Editing a minibinder against a COQ10 START domain protein

A phenylalanine sits in a short loop between helical stretches of the target, in a site where leucines and prolines mix with arginines. The target is the coenzyme Q-binding protein COQ10 START domain-containing protein from Pseudonocardiaceae, and its partner is a 94-residue minibinder. All structures and binding effects here are computed rather than measured, and may be mistaken.

Target sequence: MTGARYRFRSSWLLPGTVPERVFDVVTDLAGYPKWWSDVRAVRRVDDDTAELVCRSRLPFRIVVRMHRDHQDERTGLMRVRLSGDLDGTLAGAVRAAGAGTLLEITQDVQARKELLRRFDTVARPLFRANHALMMRRGHRGLSAYLA

Starting binder: RRRRLSRRRRRLAEYWLRNPEEKARQFRRLIRYILGDDDDDDNGRDIDDDDDSEEQYNDILAAFFRNPRQAAEFLAFWLGALRGDDDDDDDDRR

The predicted pose of the binder on its target:
Amino acid sequence: MTGARYRFRSSWLLPGTVPERVFDVVTDLAGYPKWWSDVRAVRRVDDDTAELVCRSRLPFRIVVRMHRDHQDERTGLMRVRLSGDLDGTLAGAVRAAGAGTLLEITQDVQARKELLRRFDTVARPLFRANHALMMRRGHRGLSAYLA
Amino acid sequence: RRRRLSRRRRRLAEYWLRNPEEKARQFRRLIRYILGDDDDDDNGRDIDDDDDSEEQYNDILAAFFRNPRQAAEFLAFWLGALRGDDDDDDDDRR
């Protein structure tokens, strides 16, 4: 598999919300467009697999399948395998943090989108910046949704 | 075989290379658009990213100056994509 590799870590503090609620919302893949504007569409493939269409400000869509690999409400741990325009893993962990919840997110992906490989020098910092802003919108959107 | 831009995008990229002031203006517009000021960009800070808009802006700008031809070609592609004129002759999927 060839393509630029990206590793991202994010921590989302979600005040006034218990970990069980955050876990339920983030593991409901079909619900993502309700709170995360960059997730434009979700198509359920089966009970453990969904296809997501993502679009932010870069001039292309990212289409990925997410397959549930691990999901354990007791530990607050979840992981999906990604395939499609991104290949790799996306993992989450929820835990109590004061009166709210901390959601730790890690992503380890290779970009399969040819445009990102074609323009490697300029596209990498643009993709990293776009990803950071997409995550900021997700954090804000989830916070509002849970409020 | 090498990746190729469409004929229209190649002509626009060559224009940008001959017109560096206009190229710089267009890059700053695109950077501001990506990072910038639409109605949902204000305060979603990710602790683990440690990024802020200035750092991201500088990284993007540095990349654009580091490879001016690629930057001009990317700008041409982006402006073509915004117009819906995505004439991609290369096979980018299998």
């Amino acid at each position: 598999m060839t393509g630029a590799r990206y590793r991202f870590r994010s921590s989302w503090l979600l005040p006034g919300t218990v970990p069980e609620r955050v876990f339920d919302v983030v593991t409901d893949l079909a619900g993502y467009p309700k709170w995360w504007s960059d997730v434009r569409a979700v198509r359920r493939v089966d009970d453990d697999t969904a296809e997501l269409v993502c679009r932010s400000r870069l001039p292309f869509r990212i289409v990925v399948r997410m397959h549930r690999d691990h999901q354990d409400e007791r530990t607050g741990l979840m992981r999906v395998r990604l395939s499609g325009d991104l290949d790799g893993t996306l993992a989450g962990a929820v835990r109590a943090a004061g009166a709210g919840t901390l959601l730790e997110i890690t992503q380890d992906v290779q970009a399969r989108k040819e445009l990102l490989r074609r323009f490697d020098t300029v596209a990498r910092p643009l993709f990293r910046a776009n990803h950071a802003l997409m995550m900021r919108r997700g954090h804000r959107g989830l916070s509002a949704y849970l409020a | 075989r090498r990746r190729r831009l469409s004929r229209r995008r190649r002509r626009l990229a060559e224009y940008w290379l001959r017109n560096p002031e206009e190229k710089a203006r267009q890059f700053r517009r695109l950077i501001r658009y990506i990072l910038g000021d639409d109605d949902d960009d204000d305060n979603g800070r990710d602790i683990d990213d440690d990024d802020d808009s200035e750092e991201q802006y500088n990284d993007i700008l540095a990349a654009f100056f580091r490879n001016p031809r690629q930057a001009a070609e990317f700008l041409a592609f982006w402006l073509g994509a915004l117009r819906g004129d995505d004439d991609d002759d290369d096979d980018d999927r299998r």

Each design edits the best binder so far, called the reference. Edits carry forward only when a design becomes the new reference.

Is the Asp48Trp/Ile60Trp/Trp78Leu design affinity-enhancing, affinity-reducing or neutral toward the target?

Prediction: Strongly affinity-reducing, with no reliable bound arrangement. In the reference, Ile60 in helix 3 rests on the target's Pro125 and Leu126, and Trp78 in helix 4 covers its Leu58, Pro59 and Leu126. Loop residue Asp48 only grazes the target's Ser11. Tryptophan may crowd position 60 while leucine underfills position 78, but the effects cannot be separated.

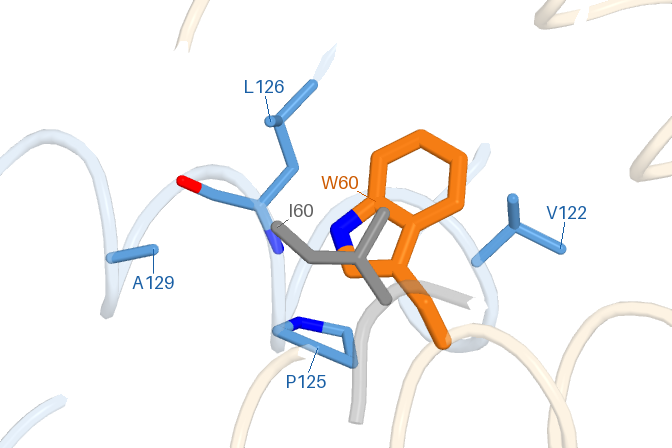
Ile60Trp near the target's Val122, Pro125, Leu126 and Ala129, with the old side chain gray, the new one orange and target residues blue. The close-ups each come from a single predicted structure, whose polar contacts are dashed; only those that persist from model to model count as bonds in the text.

Would Asp40Glu be a gain or a loss for binding?

Prediction: Neither one. This loop position keeps its negative charge and makes no lasting target contact in either form. The binder shifts, giving up Asp42's salt bridge to the target's Arg140 and Trp78's contact with the target's Leu126, which suggests that both are dispensable.

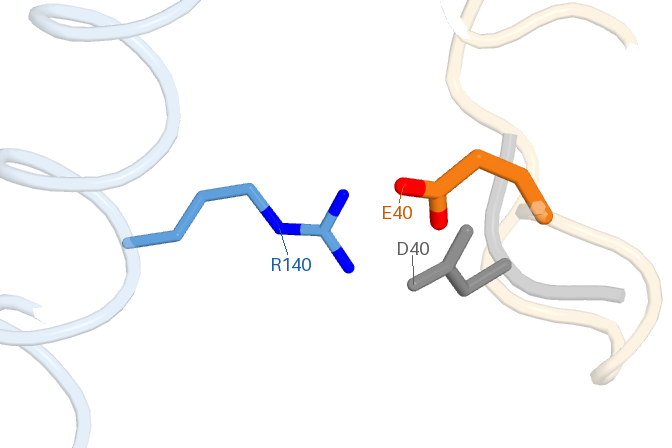
Asp40Glu and the target's Arg140, with the old binder superimposed on the new pose.

How does the Arg3Phe design bind compared with the reference?

Prediction: It binds more tightly, and becomes the new reference. Arg3, in the binder's opening loop, only brushes the target's Glu114 and Arg118, whereas Phe3 settles against its Leu115, Arg118 and Phe119. The ring probably helps by burying nonpolar surface and removing a positive charge near a target arginine. The pose also shifts, and the binder's Glu73 gains a salt bridge to the target's Arg118.

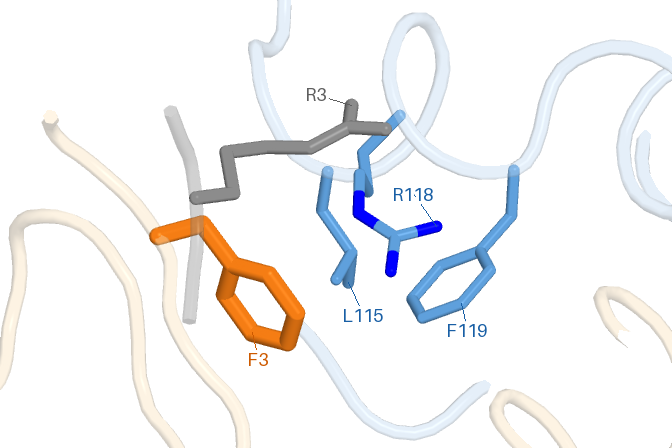
Arg3Phe beside the target's Leu115, Arg118 and Phe119, with the old binder superimposed on the new pose.

Does Phe74Tyr/Phe77Pro count as affinity-enhancing, affinity-reducing or neutral?

Prediction: Affinity-reducing by a wide margin, and the binder cannot be placed with confidence. Both rings belong to helix 4, where Phe74 meets the target's Phe119, Val122 and Leu126, and Phe77 meets its Pro59 and Leu115. Tyrosine brings a hydroxyl into oily surroundings, while proline removes a ring and tends to break helices. Either could be responsible.

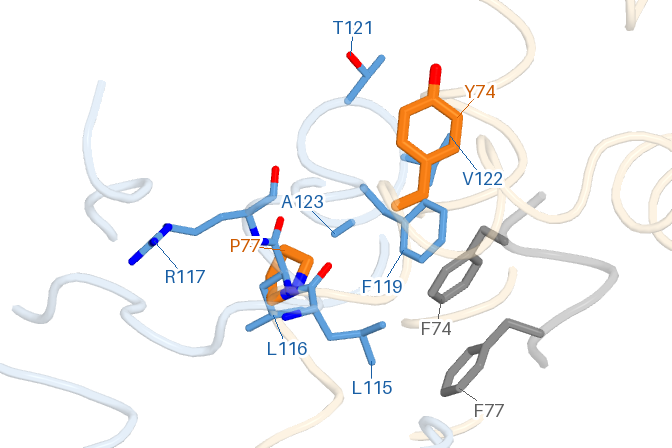
Phe74Tyr/Phe77Pro overlaid on the earlier pose, near target residues including Leu115, Phe119 and Val122.

Would Ile34Val/Gln56Tyr/Trp78Phe be a gain or a loss?

Prediction: A gain, and this design becomes the reference. In helix 2, Val34 keeps isoleucine's contact with the target's Leu58 and adds its Leu126. In helix 3, Tyr56 covers the target's Ala129, as glutamine does, and also reaches its Ala132. Phe78 stays on the target's Leu58 and Pro59 but leaves its Leu126. The smaller side chains may fit together better, and a flat ring may suit the alanine surface, but no edit can take the credit alone.

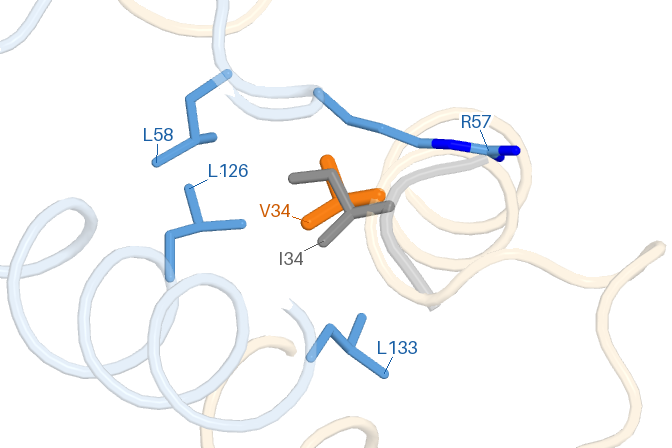
Ile34Val with the target's Arg57, Leu58, Leu126 and Leu133.

How does binding by Arg1Ala/Phe74Met compare with the reference?

Prediction: It binds more weakly. Met74 touches the same target residues as phenylalanine: Phe119, Val122 and Leu126. Nearby, the binder's Phe77 loses the target's Pro59, while its Phe78 picks up the target's Leu115. At the chain's tip, Arg1 has no stable partner and Ala1 merely skims the target's Glu114. Flexible methionine plausibly fills the space less well than a ring, although that edit is not tested alone.

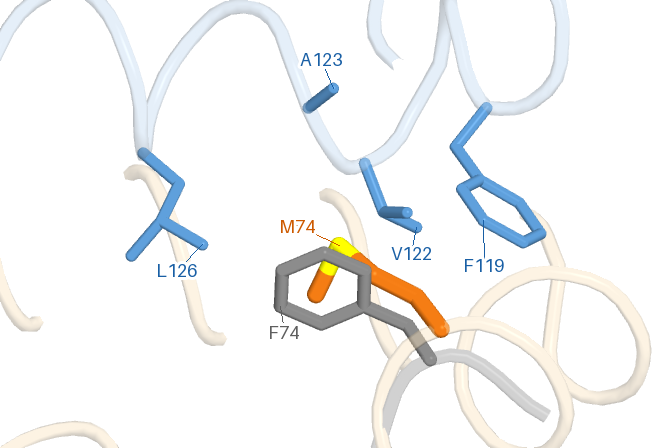
Phe74Met among the target's Phe119, Val122, Ala123 and Leu126.

Is Asn43Leu affinity-enhancing, affinity-reducing or neutral?

Prediction: Neutral. Neither side chain engages the target from this loop, so the added hydrophobic group apparently has nothing to cover. The binder's Asp38 loses its salt bridge to the target's Arg57 at no evident cost.

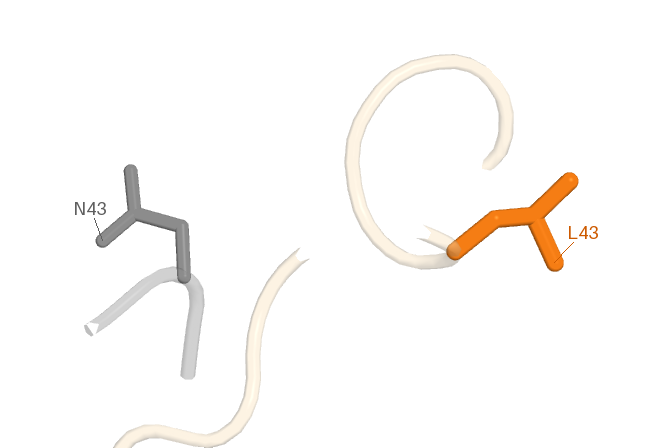
Asn43Leu, with the old binder superimposed on the new pose and no target residue near enough to draw.

Would Asp40Glu/Ile60Leu/Glu73Asp bring a gain or a loss in binding?

Prediction: A loss. In helix 4, the shorter Asp73 still touches the target's Phe119 but lacks glutamate's salt bridge to its Arg118. Leu60 keeps isoleucine's target partners, Pro125 and Leu126, yet the binder's Ala63 and Gln70 lose their packing against the target's Pro125 and Val122, respectively. Position 40 stays unengaged, and its edit is neutral alone in an earlier design. Suspicion therefore falls on the altered branching at 60, the shorter reach at 73, or both.

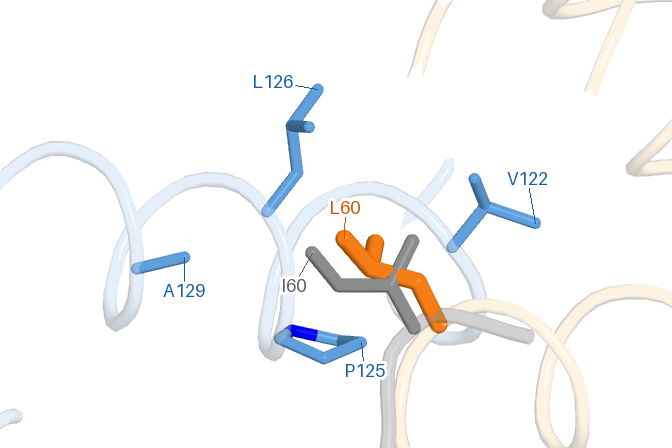
Ile60Leu near the target's Val122, Pro125, Leu126 and Ala129.

How does the Asp49Glu design bind relative to the reference?

Prediction: It binds about as the reference does. The edit lengthens an acidic loop side chain, and neither version holds on to the target.

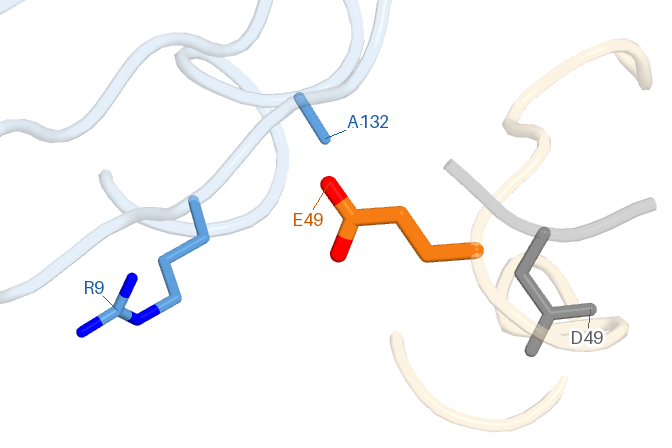
Asp49Glu with the target's Arg9 and Ala132.

Should Ile60Tyr/Phe77Leu/Phe78Tyr be classed as affinity-enhancing, affinity-reducing or neutral?

Prediction: Sharply affinity-reducing, and no trustworthy pose emerges. In the reference, Ile60 lies on the target's Pro125 and Leu126, Phe77 on its Pro59 and Leu115, and Phe78 on its Leu58 and Pro59. The edits add bulk at 60, remove a ring at 77 and bring hydroxyls to a nonpolar surface. Any of these could spoil the fit.

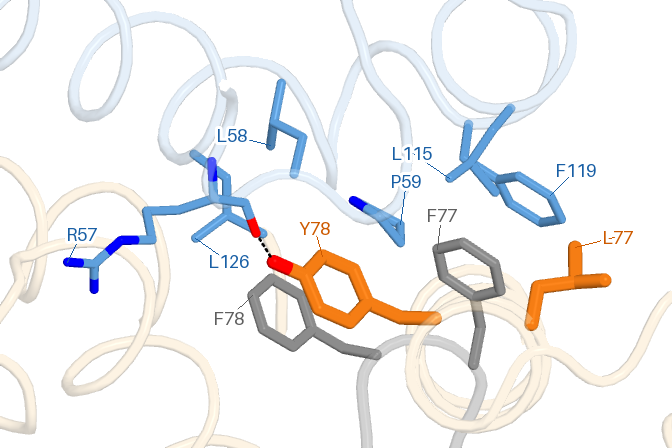
Phe77Leu/Phe78Tyr with target residues including Leu58, Pro59, Leu115 and Phe119.

Is Tyr33Phe/Asp48Val/Asn67Asp a gain or a loss for binding?

Prediction: Neither one. In helix 2, Phe33 preserves both the packing and the backbone hydrogen bond with the target's Arg57, so tyrosine's hydroxyl seems unnecessary. In the loops, Asp67 leans on the target's Thr121 as asparagine does, and Val48 trades a glancing contact with the target's Arg136 for packing against its Leu133. The binder's Asp38 loses its salt bridge to the target's Arg57. Small effects could be cancelling.

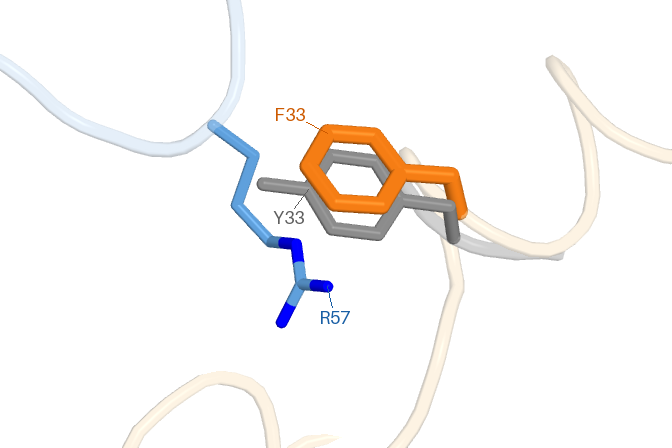
Tyr33Phe beside the target's Arg57.

How does Leu5Phe/Gln70Lys/Phe74Tyr bind compared with the reference?

Prediction: It binds far more weakly, with no dependable placement on the target. The reference's Gln70, in helix 4, nestles against the target's Phe119, Thr121 and Val122, and hydrogen-bonds to its Asp120 and the backbone of its Thr121 and Val122. Lysine cannot both donate and accept hydrogen bonds as that amide can. A ring at loop position 5 might crowd the target's Phe119, where leucine rests, and Tyr74 again adds a hydroxyl to a hydrophobic contact. Both designs containing Phe74Tyr fare very poorly, but neither isolates it.

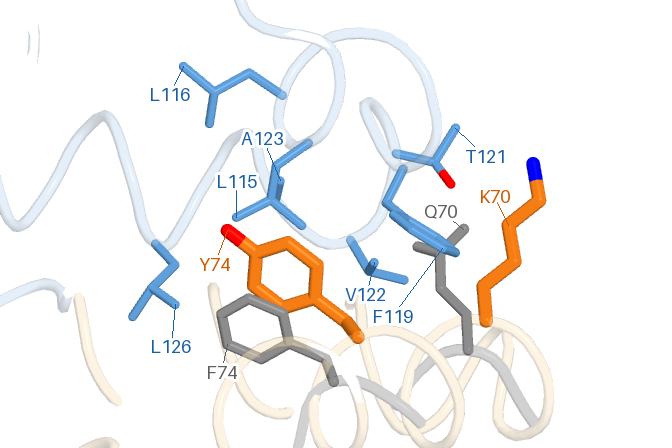
Gln70Lys/Phe74Tyr with target residues including Phe119, Thr121, Val122 and Leu126.

Is Asp51Ala affinity-enhancing, affinity-reducing or neutral?

Prediction: Neutral. This loop position has no persistent target contact before or after the edit, which probably explains why its charge can be spared.

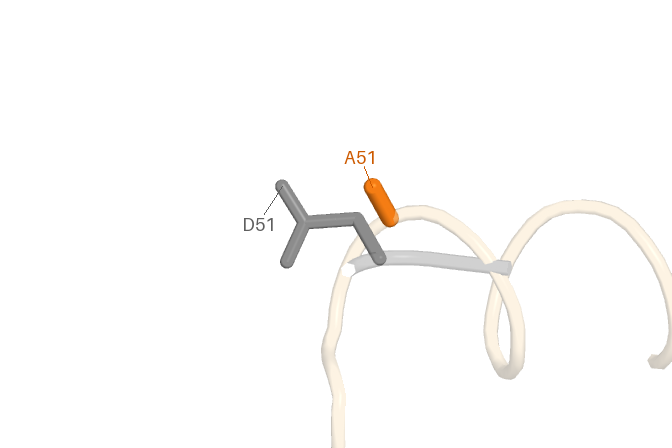
Asp51Ala, with no target residue close enough to show.

Would Arg9Asp/Ser53Tyr be a gain or a loss?

Prediction: A gain, making this the new reference. Position 9 in helix 1 reverses its charge without engaging the target in either form. Ser53 in helix 3 grazes the target's Arg136, while Tyr53 finds no lasting partner, and the binder's Asp38 loses its salt bridge to the target's Arg57. The contacts do not explain the improvement.

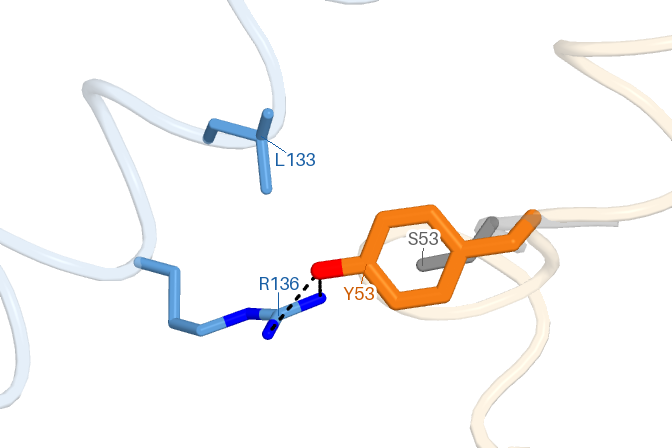
Ser53Tyr with the target's Leu133 and Arg136.

How does binding by Asp49Glu/Leu82Val compare with the reference?

Prediction: It binds much as the reference does. Both edits preserve chemical character, and neither loop position 49 nor position 82 in helix 4 makes a sustained target contact before or after. The binder's Leu30 slips off the target's Leu126 without apparent penalty.

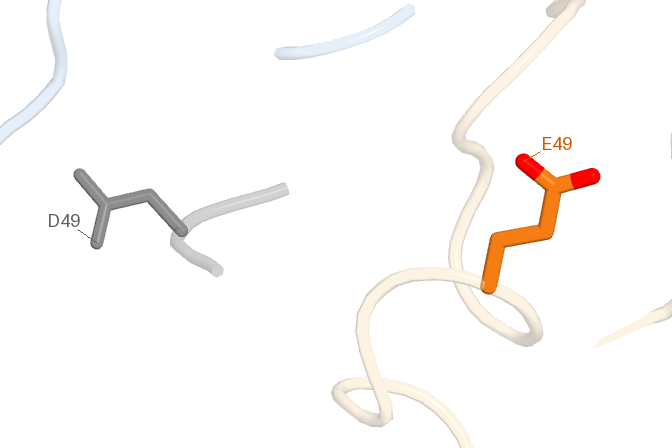
Asp49Glu, with the old binder superimposed on the new pose and no target residue within drawing range.

Does Asp40Glu/Asp91Gly count as affinity-enhancing, affinity-reducing or neutral?

Prediction: Neutral. Both loop positions remain without a regular target partner. The binder's Asp46 gains a salt bridge to the target's Arg57, but such a pairing from a presumably mobile loop seems to add little.

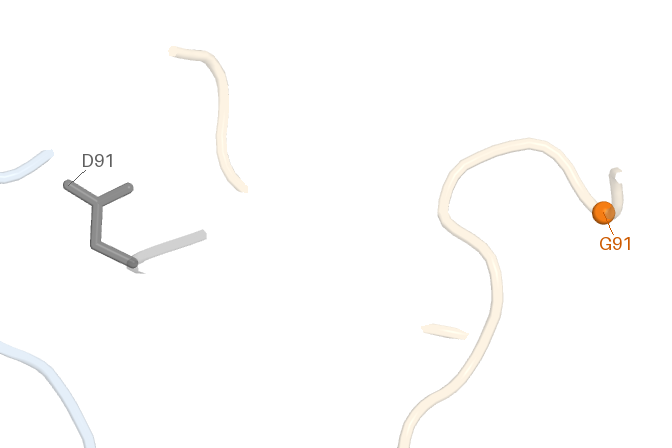
Asp91Gly, with the old binder superimposed on the new pose and no target residue near enough to appear.

Would Asp59Phe/Leu82Tyr/Asp90Ser be a gain or a loss for binding?

Prediction: A loss. Unlike leucine, Tyr82 reaches the target, hydrogen-bonding to the backbone of its Arg57 and resting on its Pro59. The binder's Asp46 also gains a salt bridge to the target's Arg140. However, the binder's Leu5 and Arg66 lose the target's Phe119 and Thr121, respectively. Position 59 in helix 3 still only brushes the target's Pro125, and loop position 90 stays unengaged. The lost packing, or a poorly buried ring at 59, may outweigh the new contacts.

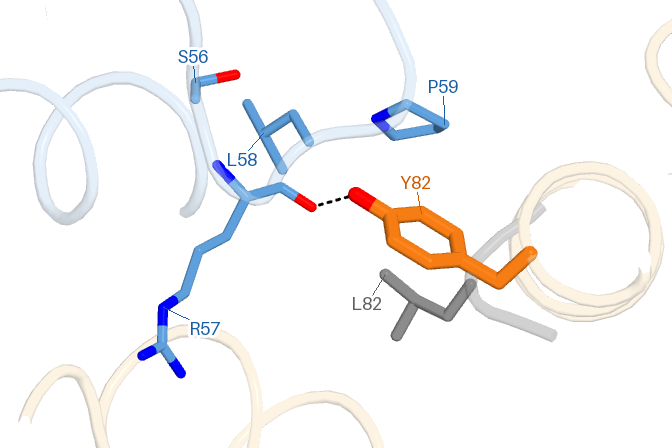
Leu82Tyr beside the target's Ser56, Arg57, Leu58 and Pro59.

The best design overall carries Arg3Phe/Arg9Asp/Ile34Val/Ser53Tyr/Gln56Tyr/Trp78Phe. It is predicted to bind far better than the starting binder, and its interface is modelled with confidence.

Final binder: RRFRLSRRDRRLAEYWLRNPEEKARQFRRLIRYVLGDDDDDDNGRDIDDDDDYEEYYNDILAAFFRNPRQAAEFLAFFLGALRGDDDDDDDDRR

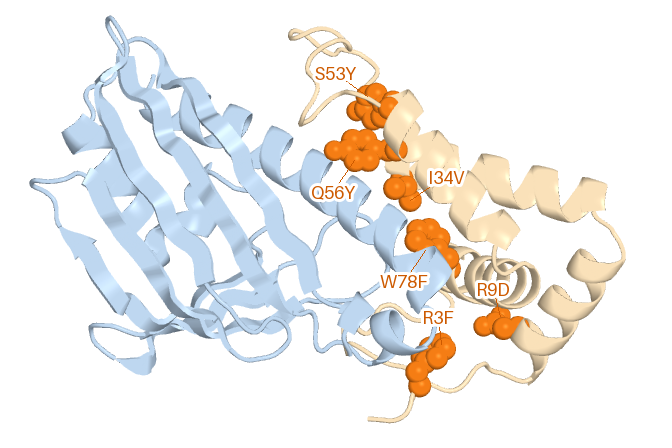
The whole final complex, with the target pale blue, the binder pale orange and side chains that differ from the start as orange spheres.

What does this target want from a binder?

The predictions favor close hydrophobic cover of the target's Leu58, Pro59, Leu115, Phe119, Val122, Pro125 and Leu126. The binder supplies it with aromatic Phe64, Phe74, Phe77 and Phe78 and aliphatic Leu5, Leu30, Val34, Ile60 and Ala63. Its Phe3 extends that cover and is the only improvement traced to a single edit. Val34, Tyr56 and Phe78 are favored as a group, as are Asp9 and Tyr53, for reasons unclear in that last pair. The polar contacts to retain are the hydrogen bonds from the binder's Gln70 amide and the backbone hydrogen bond between binder position 33 and the target's Arg57, where tyrosine or phenylalanine appears to serve.

The predictions disfavor designs that replace the binder's Ile60, Gln70, Phe74 or Phe77, shorten Glu73, put leucine or tyrosine at 78, or combine Phe59 with Tyr82, though every one of these warnings comes from combined edits. They give little reason to tune the binder's acidic loops, whose salt bridges come and go with no consistent effect on predicted binding.